Mutating a minibinder against a bacterial DUF5318 protein

The target, a bacterial DUF5318 domain-containing protein: MVDYSLARRATLQAVARGQVPLSDVCDAHPYLLRAAKFHGEPTNEPCPVCRKELLTRVSYTYGDALGEYNGRIKATRELEEMEHEIHEFRVYVVEVCQGCAWNHLALTFVLGHGRAPQRSGGRRRTRADQLTADG

The starting binder, 64 residues long: NQEELEEYQITYVFLQFYILLQENPGVSEEEVREMKEKYLRKFPSEKVQREIEEIYNWAMKKIQ

A model of the two together, with the target as the first chain:
């Protein structure tokens, strides 16, 4: 699991100090805004910038074993089911504010049942190779 | 079908740029351009190449 909270805090501090304008951090791409609106999961966390709305989380899934689901957005219950069906896949969790368009990568982690096939386990591929593996 | 493949490729490329920027706030213009060129070589479809250019322009605005 990789937690991006330190990078998130640094960005927010730069905004608070006036070193980074709001337009540079409240600029969620249209792909993200649509994803959050239609497939996002609500949170109890207020937006760190506008503080007027609660953040929405979007979970993107990627991996060779995903086939047609590669790049799709999944709810938490769907991830739990997929963990038992797929040997390995990666999740990227992005937080989005629908009100001001704040956005930030929050988490990344690997899920899966860890059983065969051992395509990545026979001779281990590096994490860099996994990040640059193309679908 | 071809349209579904192209949509997957576009979404995949968008996320790769997004992750690059989020994980590397000091990334150089040259590194962002290298990622663009990598995906232009990988995905020859004209539709996907146009979207890669648009994603690249978006990424360049974020680092400037």
């Amino acid at each position: 699991m990789v937690d991006y909270s330190l990078a998130r805090r640094a960005t927010l501090q730069a905004v608070a100090r006036g070193q980074v304008p709001l337009s540079d951090v409240c600029d969620a791409h249209p792909y993200l805004l649509r994803a959050a609106k239609f497939h996002g999961e609500p949170t109890n966390e207020p937006c760190p910038v506008c503080r007027k709305e609660l953040l929405t989380r979007v979970s993107y899934t990627y991996g060779d074993a995903l086939g047609e689901y590669n790049g799709r957005i999944k709810a938490t219950r769907e991830l739990e089911e997929m963990e038992h069906e797929i040997h390995e896949f990666r999740v990227y969790v992005v937080e989005v504010c629908q009100g001001c368009a704040w956005n930030h990568l929050a988490l990344t982690f690997v899920l899966g049942h860890g059983r065969a096939p051992q395509r990545s386990g026979g001779r281990r591929r590096t994490r860099a190779d996994q990040l640059t593996a193309d679908g | 079908n071809q349209e579904e493949l192209e949509e997957y490729q576009i979404t995949y490329v968008f996320l790769q740029f997004y992750i690059l920027l989020q994980e590397n706030p000091g990334v150089s213009e040259e590194e962002v351009r290298e990622m663009k060129e990598k995906y232009l070589r990988k995905f020859p479809s004209e539709k996907v190449q146009r979207e890669i250019e648009e994603i690249y322009n978006w990424a360049m605005k974020k680092i400037q």

The binder's first helix lies across a site rich in tyrosines and nonpolar side chains, including target Y31, L32, Y60, Y92, V94 and L105. Its third helix reaches target D27, H29 and Y31. All structures and outcomes here are computed, with no experiment to confirm them. Each candidate carries mutations in the binder and is compared with the template, the best design so far.

L15R replaces a leucine resting on target Y60, and K62A removes a lysine bonded to target D27 and the D24 backbone. Is binding tightened or loosened? Loosened, the prediction says. The candidate cannot be placed reliably, so the cost could lie with the new charge, the missing salt bridge or both.

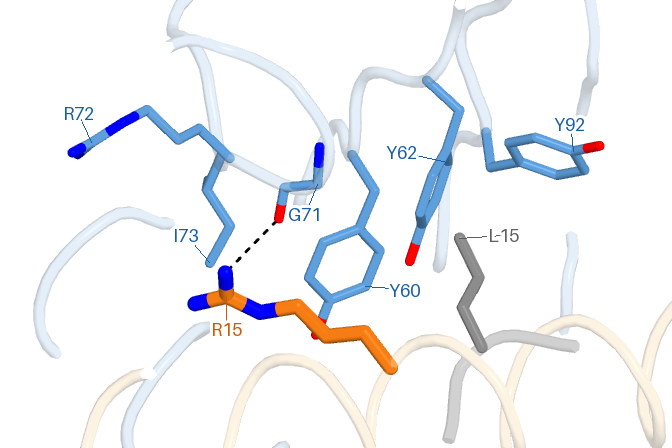
L15R near target Y60, Y62 and Y92, with the old side chain gray, the new one orange and target residues blue. The close-ups each come from a single predicted structure, whose polar contacts are dashed; some don't hold up in repeat predictions, and the text doesn't count them.

Binder Y18 touches target L32 and V94 and hydrogen bonds to N103 and the H104 backbone, while binder Y39 has no lasting contact. Would Y18Q with Y39E be a gain or a loss? Neither, as modelled. The binder shifts, and its Q18 keeps the bond to target N103, hinting that this polar link matters more than the ring.

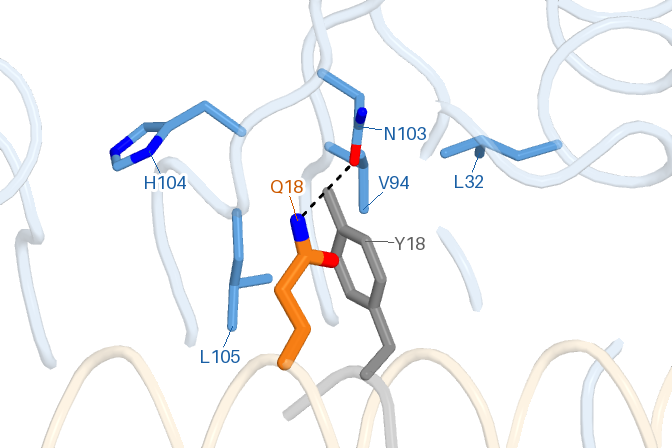
Y18Q among target L32, V94, N103 and H104.

Should I10L, which alters a side chain lying against target Y31, be avoided? Not necessarily; it is predicted to be neutral. Leucine meets the same ring, which apparently accepts either branching pattern.

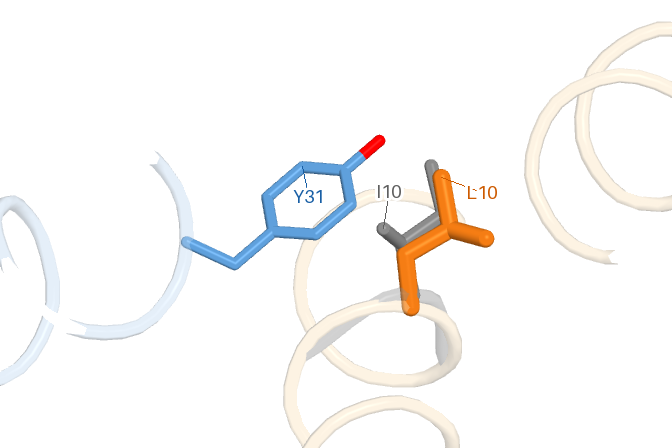
I10L beside target Y31.

Binder Y8 leans on target N70, and binder I19 on target Y92. Does Y8Q with I19Y enhance binding? No, predicted binding falls sharply. No dependable placement emerges to explain why. Tyrosine may be too bulky at position 19, but the two effects cannot be separated.

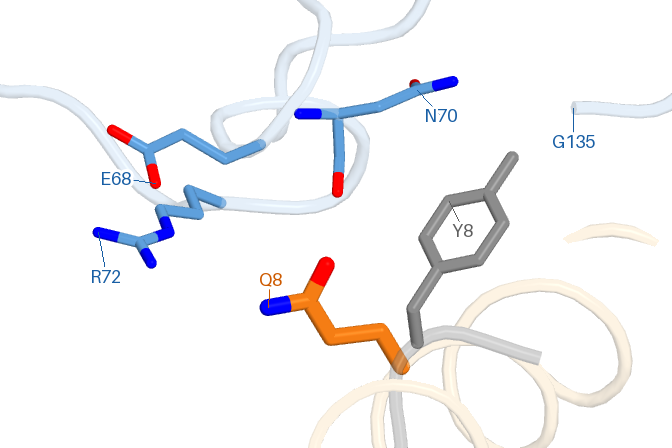
Y8Q near target E68, N70 and R72.

Binder F14 nestles among target H29, Y31 and L32. With F14Y, is binding tightened or loosened? Seemingly neither, in the model. Tyrosine gives up target Y31 but keeps H29 and L32, suggesting that the ring still does its job with a hydroxyl attached.

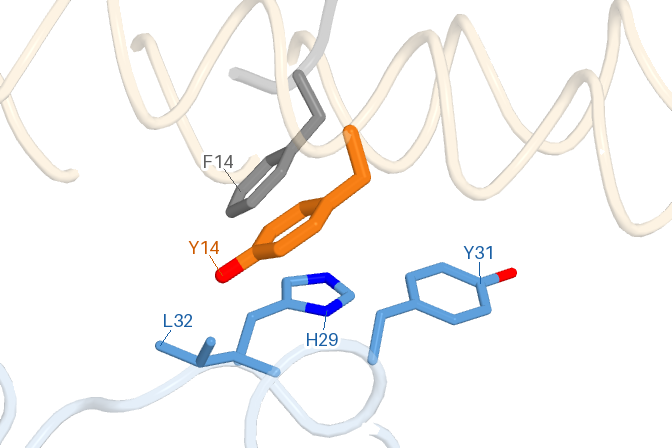
F14Y against target H29, Y31 and L32.

Would L5E, at a first-helix position with no regular target partner, be a gain or a loss? A predicted gain, and this candidate becomes the template. The glutamate finds no lasting partner either, so contacts do not explain the improvement.

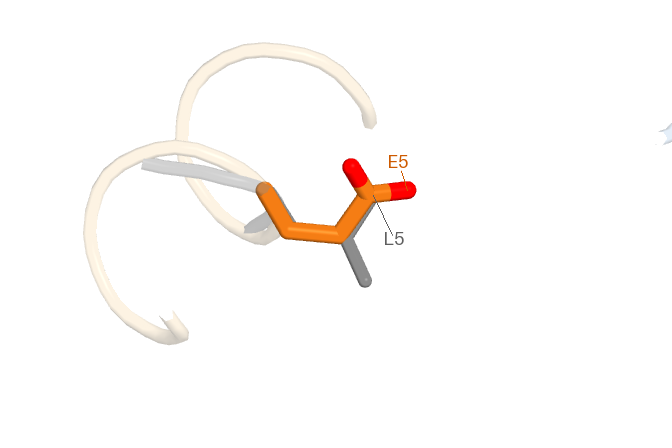
L5E, with no target residue close enough to draw.

Binder T11 grazes target Y60, and binder E23 hydrogen bonds to target Y4. Should T11W with E23F be avoided? Yes, computed binding drops steeply. The tryptophan reaches target Y31, R34 and A35, and the phenylalanine meets target Y4, Y92 and L105. However, the bond to Y4 is gone, as is the one from binder Q22 to the target L105 backbone. Added packing may not repay those polar losses.

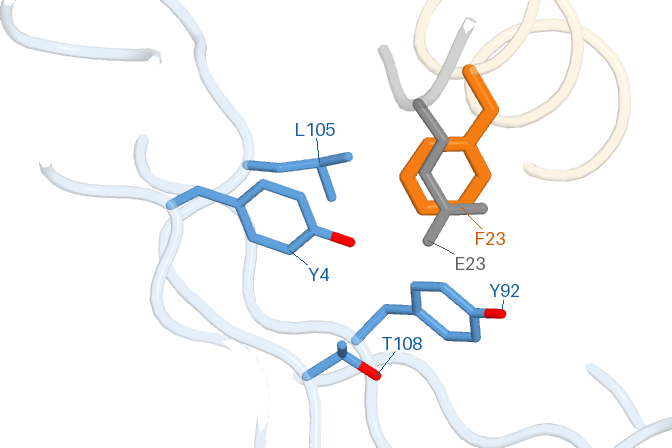
E23F among target Y4, Y92 and L105.

Does E23W alone, replacing that same partner of target Y4, enhance binding? No, it greatly reduces predicted binding, and the binder's position becomes uncertain. This spot probably suits a flexible hydrogen bond acceptor better than a large ring.

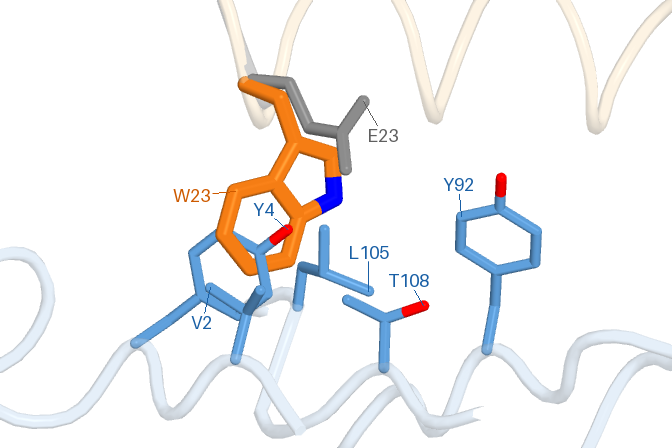
E23W near target Y4, Y92 and L105.

T11Y enlarges the residue skimming target Y60, while F14Q removes the ring set among target H29, Y31 and L32. Is binding tightened or loosened? Loosened, by the look of the model. The binder shifts, with the tyrosine on target Y31, A35 and H39 and the glutamine retaining only H29. Lost nonpolar packing at position 14 is a plausible cause, though not an isolated one.

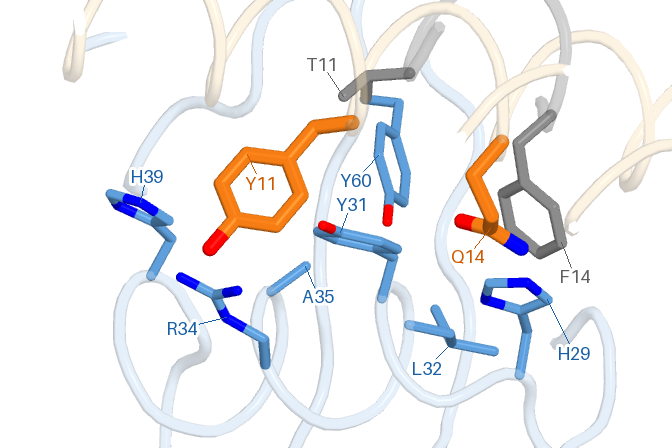
F14Q and T11Y with target H29, Y31, L32, A35 and H39.

F14A strips away that same ring, and K42L replaces a lysine that just brushes target D134. Would the pair be a gain or a loss? A loss, as computed. The binder sits differently, with the alanine faintly touching target A128 and L131 and the leucine on target D24. The ring may help hold the original orientation.

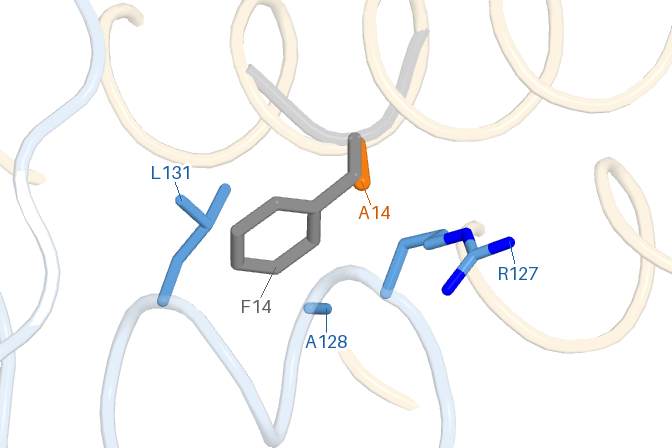
F14A near target R127, A128 and L131.

Binder I19 presses on target Y92. Should I19M be avoided? Yes, expected binding drops a long way. Methionine touches target Y60, Y92 and L105, but the binder moves and its E23 no longer rests against target Y4. Compact, branched isoleucine may seat the helix better, even though methionine reaches more neighbors.

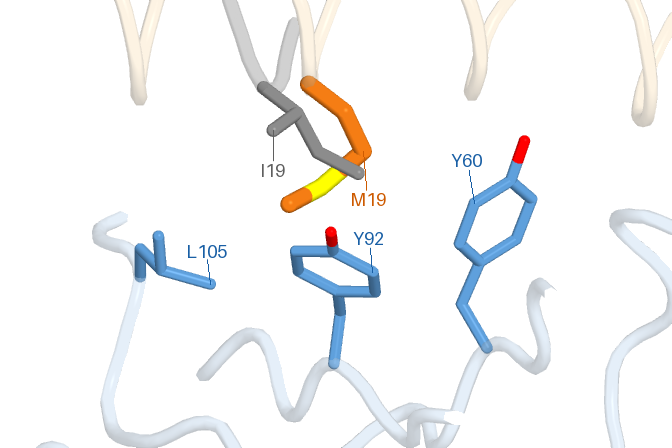
I19M among target Y60, Y92 and L105.

Does Y18F, which removes the hydroxyl from the tyrosine bonded to target N103, enhance binding? No, modelled binding is much weaker. The ring now lies on target V94, H104 and L105, without that bond. Since the earlier glutamine kept the bond and was tolerated, the link to target N103 looks like this position's main contribution.

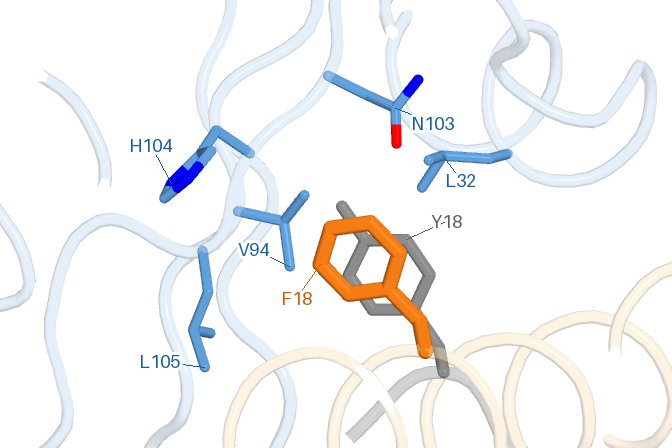
Y18F beside target V94, N103, H104 and L105.

Binder T11 lightly touches target Y60, while binder Y12 lies against target Y62 and N70 and bonds to D134. With T11Y and Y12D, is binding tightened or loosened? Greatly tightened, by prediction, and both mutations join L5E in the template. The new tyrosine hydrogen bonds to target R34 and fits against A35, H39 and I73, while the aspartate bonds to target Y60 and touches G71. The binder shifts, and its E5 and E7 form salt bridges with target R72 and R34, respectively. Moving the bulk from position 12 to 11 may let the helix settle within reach of those arginines, but neither mutation can be credited alone.

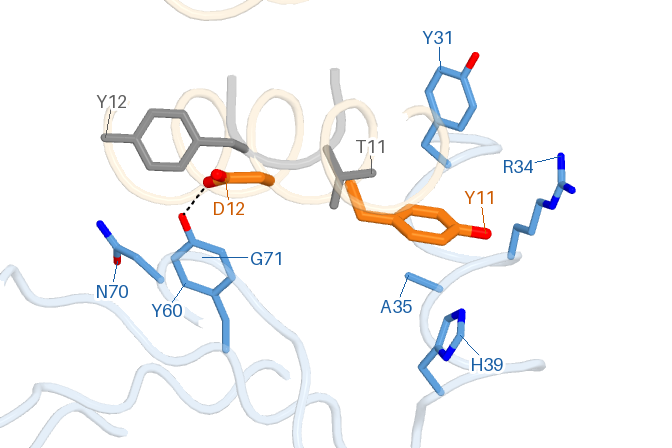
T11Y and Y12D with target R34, A35, H39, Y60 and G71.

Binder Y8 now rests on target R72. Would Y8M be a gain or a loss? Neither one, in the prediction. Methionine turns to target H39, and the salt bridges from binder E5 and E7 disappear. Binder D12 gains contact with target R72 and a bond to the I73 backbone, which may compensate.

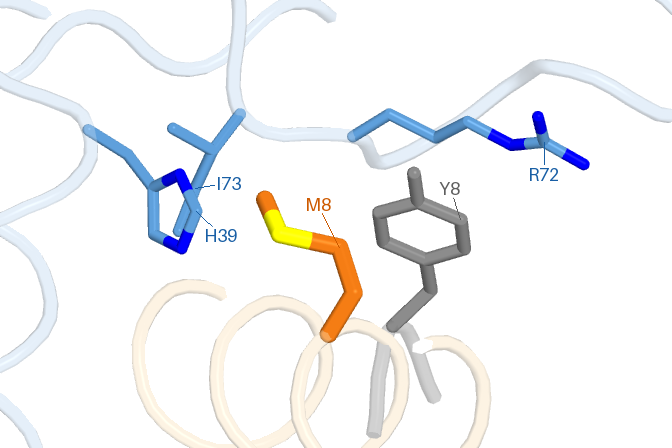
Y8M near target H39, R72 and I73.

Binder E7 pairs with target R34, and binder F14 still sits among target H29, Y31 and L32. Should E7L with F14L be avoided? Yes, predicted binding suffers badly. Binder L7 touches target Y31 and R34 without a charge to pair, while L14 keeps the ring's neighbors. Binder D12 and Q16 both lose hydrogen bonds to target Y60. Because the R34 salt bridge vanished harmlessly with Y8M, these lost bonds or the missing flat ring may matter more.

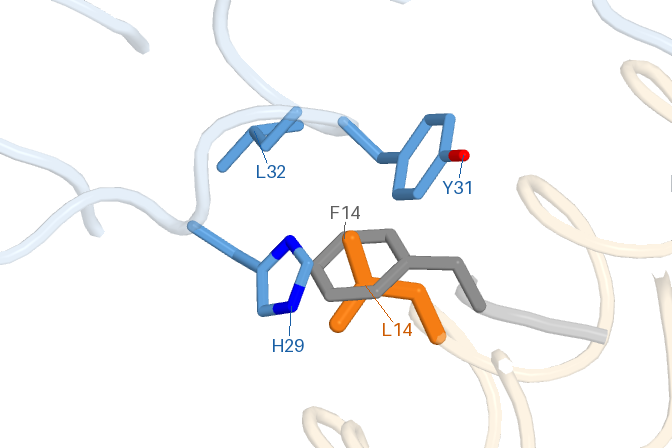
F14L against target H29, Y31 and L32.

Does M35L, at a second-helix position with no persistent target contact, enhance binding? No, computed binding is essentially unaltered. Leucine also stays off the target, and a new hydrogen bond from binder K38 to target Y62 brings no evident benefit.

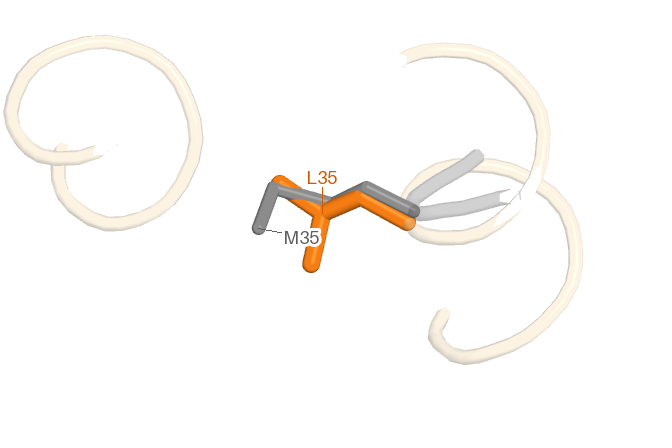
M35L, with no target residue near enough to show.

The best design carries L5E, T11Y and Y12D and is predicted to bind far better than the start: NQEEEEEYQIYDVFLQFYILLQENPGVSEEEVREMKEKYLRKFPSEKVQREIEEIYNWAMKKIQ

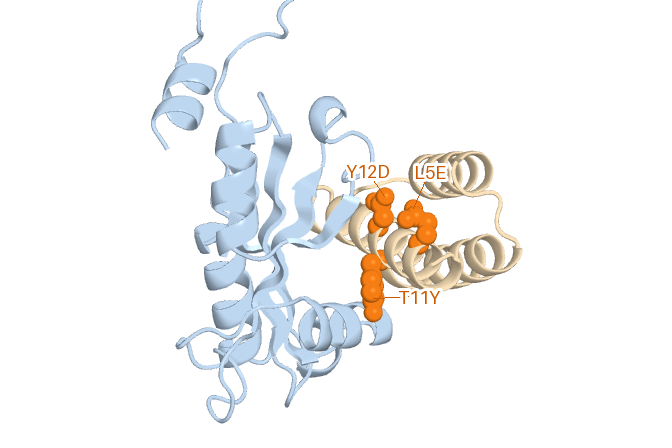
The whole final complex, with the target pale blue, the binder pale orange and the side chains from L5E, T11Y and Y12D as orange spheres.

What does this target want from a binder? The predictions favor a first helix that combines fitted packing with specific hydrogen bonds. They favor tyrosine at 11 together with aspartate at 12, bonding to target R34 and Y60, and an aromatic ring at 14 against target H29 and L32. Position 18 appears to need a hydrogen bond to target N103, position 19 does best with isoleucine against target Y92, and position 23 with glutamate facing target Y4. Glutamate at 5 also helps, while positions 8, 10 and 35 tolerate the nonpolar swaps tried.

The predictions argue against phenylalanine at 18, methionine at 19 and large rings at 23. They also disfavor removing the ring at 14 or putting arginine at 15, although those changes appear only alongside other mutations. Touching more of this target is no guarantee of better predicted binding, especially when a hydrogen bond is given up in exchange.